# Reading a minibinder interface, side chain by side chain

Our target was a bacterial HTH hxlR-type domain-containing protein.

Target sequence: MSDPRLAEPKFPKIACVEDVEDAISILEGRWKMLIVAHLYGEPVLRFSELRRAIPQVSQKMLIQQLRGLEDDGVVMRTIYPQVPPKVEYQLTELGRGLGPVFLALLDWAQLRRASLGEGDVAEDESPGLQN

Starting minibinder: SSEEMEALAEELEELLSQVEEDDNIDEMLESARELAGEVYELMGVEIPEEEAARVAEEVAERDRSEKMDHFIGTVAVALLLLAQQ

A model of the two together, with the target as the first chain:
Amino acid sequence: MSDPRLAEPKFPKIACVEDVEDAISILEGRWKMLIVAHLYGEPVLRFSELRRAIPQVSQKMLIQQLRGLEDDGVVMRTIYPQVPPKVEYQLTELGRGLGPVFLALLDWAQLRRASLGEGDVAEDESPGLQN
Amino acid sequence: SSEEMEALAEELEELLSQVEEDDNIDEMLESARELAGEVYELMGVEIPEEEAARVAEEVAERDRSEKMDHFIGTVAVALLLLAQQ
Repeated sequence: MSDPRLAEPKFPKIACVEDVEDAISILEGRWKMLIVAHLYGEPVLRFSELRRAIPQVSQKMLIQQLRGLEDDGVVMRTIYPQVPPKVEYQLTELGRGLGPVFLALLDWAQLRRASLGEGDVAEDESPGLQN
Repeated sequence: SSEEMEALAEELEELLSQVEEDDNIDEMLESARELAGEVYELMGVEIPEEEAARVAEEVAERDRSEKMDHFIGTVAVALLLLAQQ
């Protein structure tokens, strides 16, 4: 019944589930994952460039989300104390380690869509084919 | 003093937390520069006044998104200086 391409690595002891919960909580909410994804694709961005990439987030929320990611060690802020001052954001080495996590989530999401689309709806649910 | 540094840090953080999409960015920049100036004075850091004035004029000609970058930078530098104490 299991898909061999999804052959599961052995999970560590149950006590390590709390570590997984902590990791998930760092990315909790829509904006943090979007910020990390953009910084993964673009190695260094300024605040305005992040705003342009995520136009639905408010300036206040983006400031707060970047602060949280910095506090959690996922994003680093590089401050150039020059005149005028400049601030740039990038993923830390720890933050870049989330890349494989994102890819695994994407793979799982694709499996879920295929499962729901094939199992729950005999007709295609795509907008172009839905009548 | 330590209390003055904490008060300035709180004012800088408050300025960041109160940013709204329709705020006048030029007024925000002036507030940030004023607070940063108080930090520089407290820390004994001097900046060239003519260069600071020229940069302020150059920034005034930028669009809102560039001004936001400068606002973020001005506050960040001031907070960095305070944190190094």

Every structure and outcome here was predicted by computer, and none was measured in an experiment.

## The target's strands and the loop between them

The first mutant changed glutamate 51 to arginine, in the binder's helix 3, and predicted affinity stayed about the same. Both side chains rested against Val83, in a target loop. Valine has no charge to pair with, which may be why reversing ours mattered so little. The starting design remained the running best.

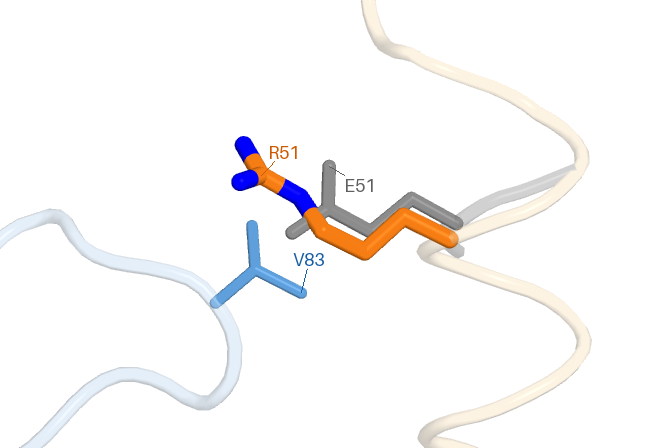
Binder glutamate 51 to arginine beside target Val83, with the old side chain in gray, the new one in orange and the target in blue. Only one of the repeated predictions is pictured each time, with dashes for its possible hydrogen bonds; the description keeps to bonds found in a majority of the models.

Next came alanine 76 to leucine, in the binder's helix 4. Predicted affinity was lower. The alanine had sat against Ile79 on a target strand, whereas the mutant could not be placed reliably on the target. Leucine sounds like a natural partner for isoleucine, but a larger, purely nonpolar group may have suited the wider surroundings poorly. Alanine stayed.

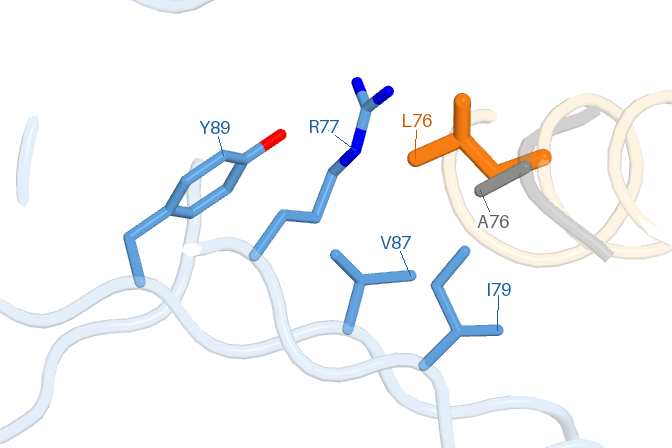
Binder alanine 76 to leucine, with target Arg77, Ile79, Val87 and Tyr89.

A double mutant took serine 17 to phenylalanine in helix 1 and valine 77 to leucine in helix 4, and its predicted affinity was higher. Where Ser17 had only grazed the target's Lys60, the phenylalanine lay against its Gln64. Leu77 kept the valine's contacts with target Pro81 and Pro85 and also reached Ile79. Elsewhere, binder Leu16 met target Ile63, while binder Glu21 left target Ser58.

The larger side chains probably buried more nonpolar surface, though we cannot divide the credit between them. Both were carried forward in the new running best.

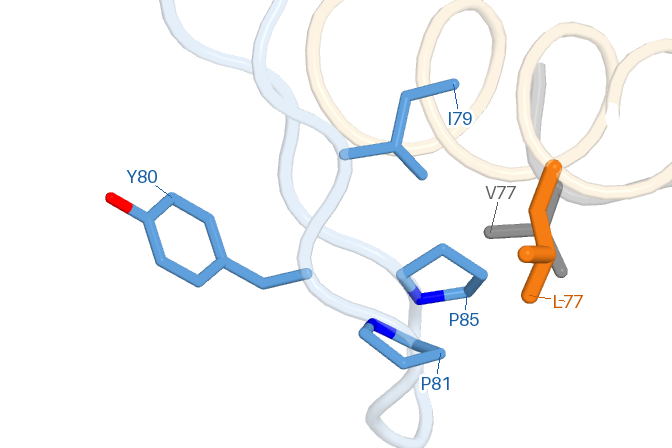
Binder valine 77 to leucine, with target Ile79, Tyr80, Pro81 and Pro85.

## The binder's first loop and helix 4

Changing glutamate 21 to tyrosine, in the loop after helix 1, gave far lower predicted affinity. The glutamate had formed a salt bridge with target Arg51 and a hydrogen bond to the backbone of target Gln59. With tyrosine, no dependable bound arrangement emerged. A bulky, neutral ring presumably could not stand in for the carboxylate, and the replacement was dropped.

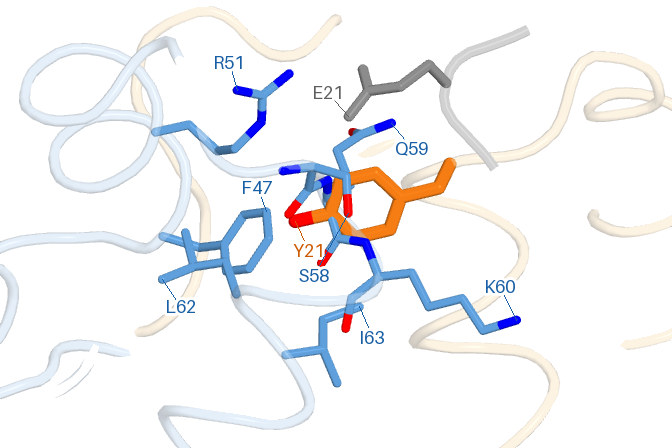
Binder glutamate 21 to tyrosine, overlaid on the earlier design's pose near target Arg51, Ser58, Gln59 and Lys60.

Back in helix 4, we had leucine 77 to glutamine. Here predicted affinity was lower than for the running best. Of the leucine's target partners, Ile79, Pro81 and Pro85, glutamine held only Pro85, although binder Glu21 regained target Ser58. An amide was probably a poor match for such a nonpolar patch, and leucine was retained.

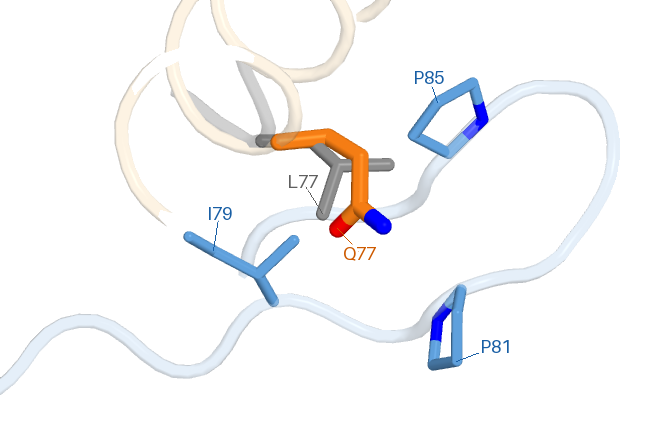
Binder leucine 77 to glutamine, with target Ile79, Pro81 and Pro85.

What about isoleucine 72 to phenylalanine, in the same helix? Predicted affinity came out lower. Isoleucine had nestled among the target's Phe47, Ile63 and Val87; the ring kept Val87 and found Tyr89, but gave up the others. Binder Ser65 gained a hydrogen bond to target Arg52, yet binder Glu20 lost its salt bridge to target Lys60, and binder Asp69 its hydrogen bond to the target's Phe47 backbone. The ring seems to have shifted the fit well beyond its own site, and it was not kept.

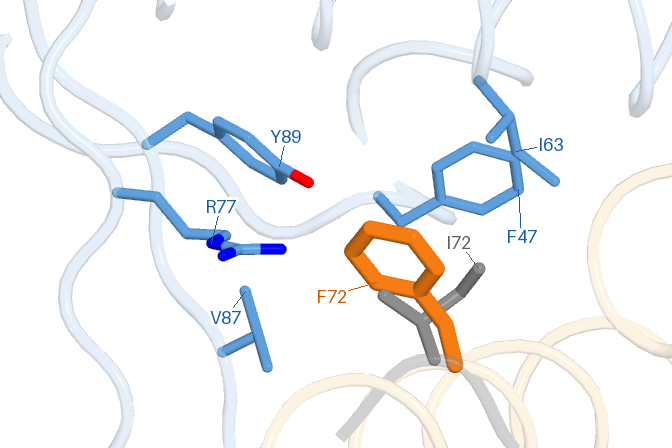
Binder isoleucine 72 to phenylalanine, with target Phe47, Ile63, Arg77, Val87 and Tyr89.

One helical turn away, aspartate 69 to tyrosine made predicted affinity far lower. Consider what that aspartate had been doing: it paired with the target's Arg46 and hydrogen-bonded to the Ser48 side chain and the backbone of Phe47 and Ser48. The mutant had no trustworthy placement. Hydrogen bonds to a backbone demand close, precise geometry, which a long aromatic side chain probably could not reproduce. The running best stood.

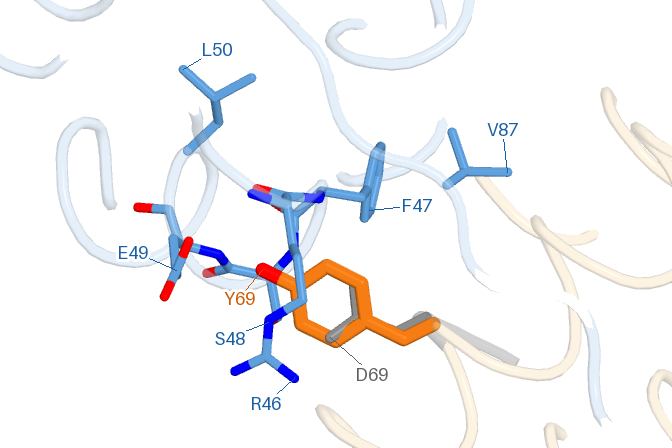
Binder aspartate 69 to tyrosine, overlaid on the earlier design's pose near target Arg46, Phe47 and Ser48.

## Around helix 1 and the loop that follows

In the binder's helix 1, glutamate 13 to aspartate left predicted affinity essentially unchanged. Either acid formed a salt bridge with Arg67, on a target helix. Arginine is long and flexible, so it could plausibly accommodate a partner one carbon shorter. The running best kept its glutamate.

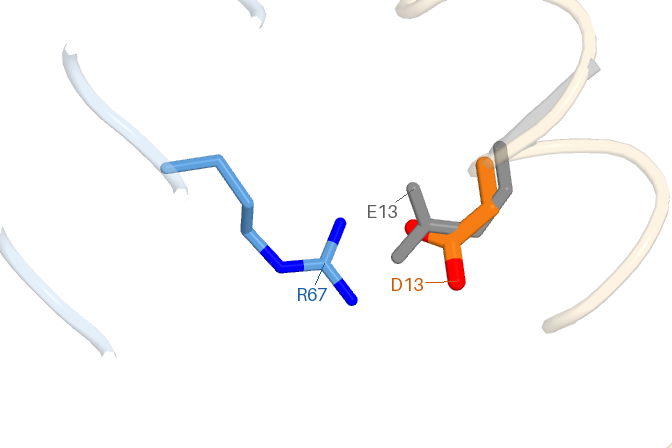
Binder glutamate 13 to aspartate, beside target Arg67.

The next mutant combined glutamate 13 to isoleucine with arginine 64 to alanine, at the start of helix 4. Together they gave lower predicted affinity. Ile13 still touched target Arg67 but could not pair with its charge. Arg64 had just brushed target Gln59, and alanine made no consistent contact. The bridge from binder Glu20 to target Lys60 also disappeared. Lost charge pairing is a reasonable explanation, but neither replacement can be blamed alone, and neither was kept.

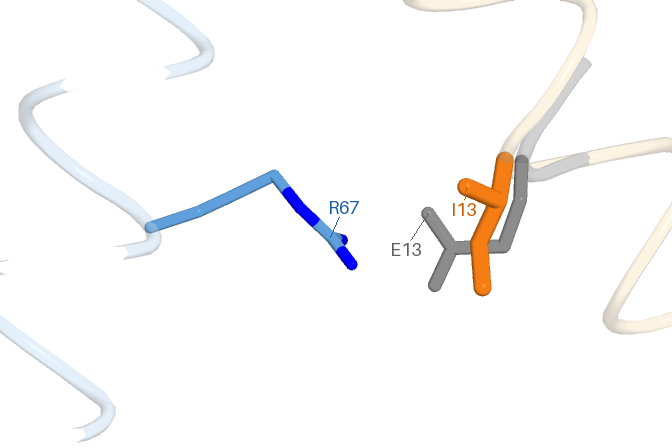
Binder glutamate 13 to isoleucine, beside target Arg67.

Another pair followed: valine 19 to glutamate in the first loop, and leucine 80 to valine in helix 4. Predicted affinity was far lower. Val19 had lightly skimmed the target's Gln59, Lys60 and Ile63, while Leu80 had leaned on its Ile79. Perhaps the new charge was poorly tolerated, or the shorter side chain lost its reach. The mutant's position on the target was too uncertain to tell us, and both replacements were discarded.

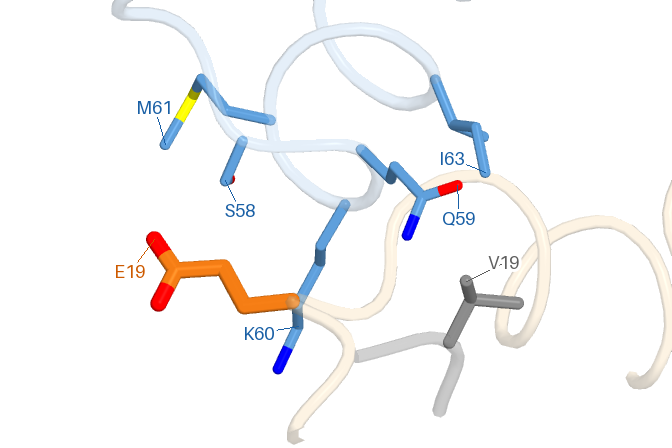
Binder valine 19 to glutamate, overlaid on the earlier design's pose near target Gln59, Lys60 and Ile63.

## Helices 1 and 4 opposite the target's arginines

With serine 65 to aspartate, early in helix 4, predicted affinity was higher. Serine had made only glancing contact with target Ser48 and Arg52. Aspartate settled against Ser48, and the neighbouring binder Arg64 gained a hydrogen bond to target Gln59. This stretch of the target carries Arg46, Arg51 and Arg52, so a negative charge probably suited it. This mutant became the running best.

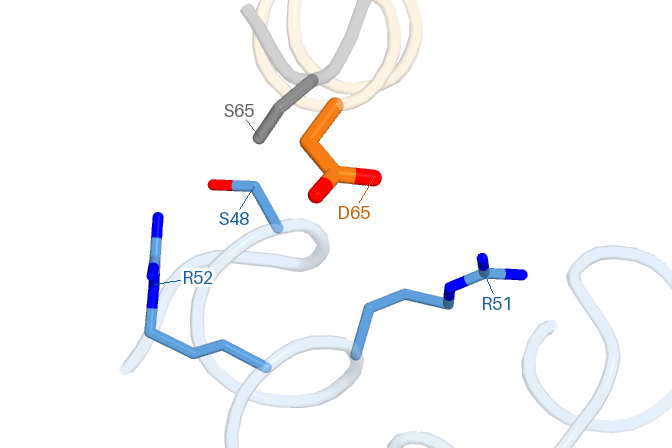
Binder serine 65 to aspartate, with target Ser48, Arg51 and Arg52.

On that background, glutamate 13 to tryptophan produced much lower predicted affinity. The indole lay against target Arg67, where the glutamate had made a salt bridge. Aromatic rings can interact favorably with arginine, but here that was apparently no substitute for an opposite charge. Glutamate stayed.

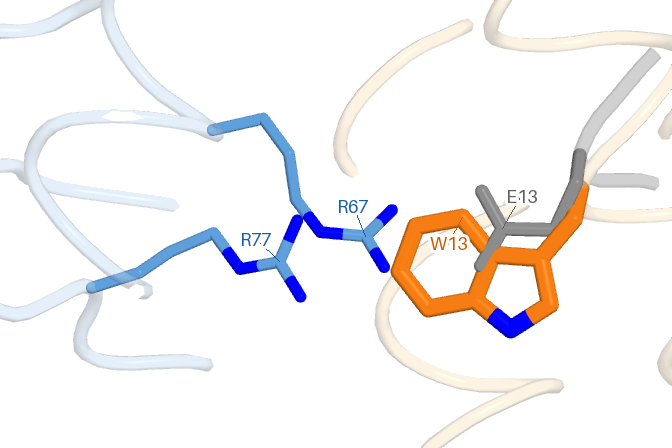
Binder glutamate 13 to tryptophan, with target Arg67 and Arg77.

Then came isoleucine 72 to tryptophan, for which predicted affinity was far lower. Tryptophan kept the target's Phe47, Ile63 and Val87, added its Arg77 and Tyr89, and even hydrogen-bonded to Tyr89. Meanwhile, binder Phe17 lost a contact with target Ile63. Notice that the contacts alone do not explain so large a drop. Since phenylalanine had also fared worse here, the site may simply have fitted a compact aliphatic group better than a ring. Isoleucine was retained.

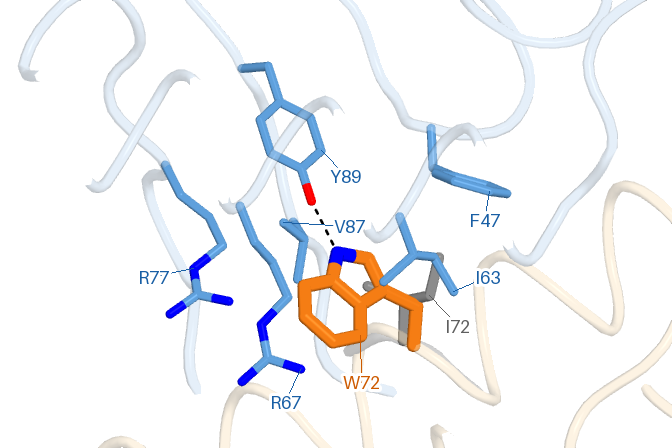
Binder isoleucine 72 to tryptophan, with target Phe47, Ile63, Arg77, Val87 and Tyr89.

Arginine 64 to leucine and methionine 68 to glycine arrived together in helix 4, and predicted affinity was much lower. In the running best, Arg64 had hydrogen-bonded to target Gln59, and Met68 had lain across target Phe47 and Gln59. No reliable complex was predicted for the mutant. Leucine cannot make that side-chain bond, and glycine both removes packing and tends to loosen helices, so either could have contributed. Both were left behind.

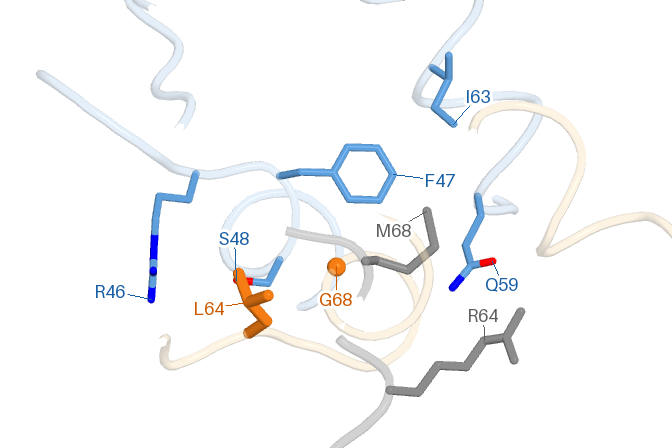
Binder methionine 68 to glycine and arginine 64 to leucine, overlaid on the earlier design's pose near target Phe47, Ser48, Gln59 and Ile63.

In helix 1, glutamate 13 to phenylalanine gave a far lower predicted affinity than the running best. Contact with target Arg67 survived without the salt bridge, and binder Val19 came to rest on target Ile63. Among the replacements at position 13, only aspartate had held level, which suggests that charge mattered more than added surface. The phenylalanine was not adopted.

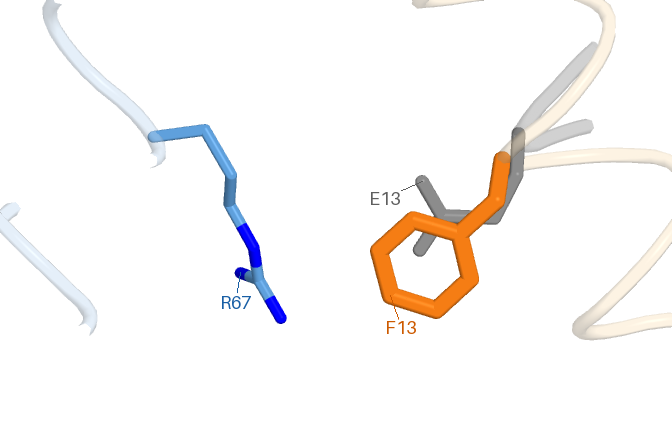
Binder glutamate 13 to phenylalanine, beside target Arg67.

In helix 4, alanine 76 to aspartate gave higher predicted affinity. Alanine had touched only the target's Ile79. Aspartate kept that contact, added target Val87 and Arg77, and formed salt bridges with both Arg67 and Arg77. Binder Glu13 lost its own bridge to Arg67, so the new acid appears to have taken over that partner. Recall that leucine had lowered predicted affinity at this position: what looked like a nonpolar site was probably better understood as a place within reach of arginines. The aspartate was kept.

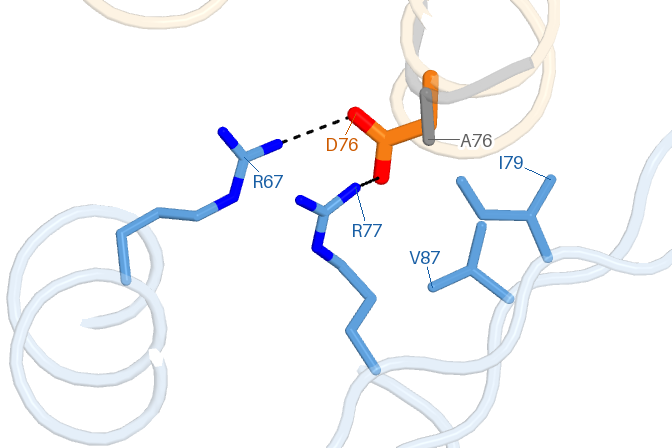
Binder alanine 76 to aspartate, with target Arg67, Arg77, Ile79 and Val87.

## The interface as a whole

That mutant was the best design overall, with far higher predicted affinity than the start and a confidently modelled interface. It carried serine 17 to phenylalanine, serine 65 to aspartate, alanine 76 to aspartate and valine 77 to leucine.

Final minibinder: SSEEMEALAEELEELLFQVEEDDNIDEMLESARELAGEVYELMGVEIPEEEAARVAEEVAERDRDEKMDHFIGTVDLALLLLAQQ

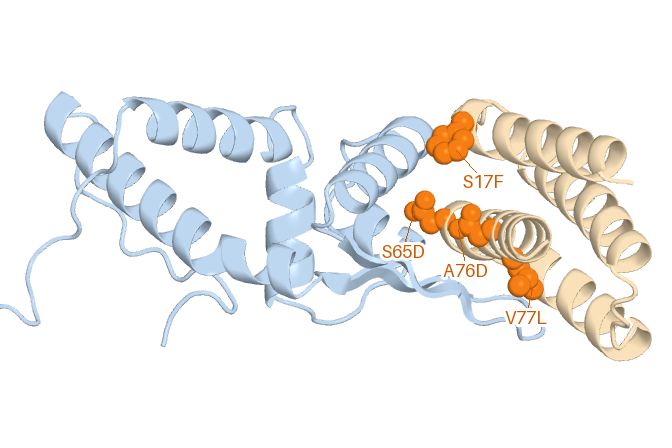
The whole final complex, with the target in pale blue, the binder in pale orange and the side chains that differ from the start as orange spheres.

So what did this target want from a binder? The predictions favored acids facing its basic residues, especially along helix 4. In the final model, binder Asp69 engaged target Arg46 and the adjacent backbone, Asp65 paired with target Arg51, and Asp76 bridged target Arg67 and Arg77. Binder Glu21 still held the target's Gln59 backbone, though no longer its Arg51. An acid was also favored at binder position 13, at least before Asp76 arrived.

Between those charges, the predictions favored nonpolar side chains of fitting size: isoleucine at binder position 72 against target Phe47, Ile63 and Val87, and leucine at 77 against target Ile79, Pro81 and Pro85. The binder's Phe17, Met68 and Leu80 added packing and its Arg64 a hydrogen bond, although none was tested alone.

The predictions disfavored aromatic rings at binder positions 13, 21, 69 and 72, leucine at 76 and glutamine at 77. Matching the target's local charge and shape appeared to count for more than simply touching more of it.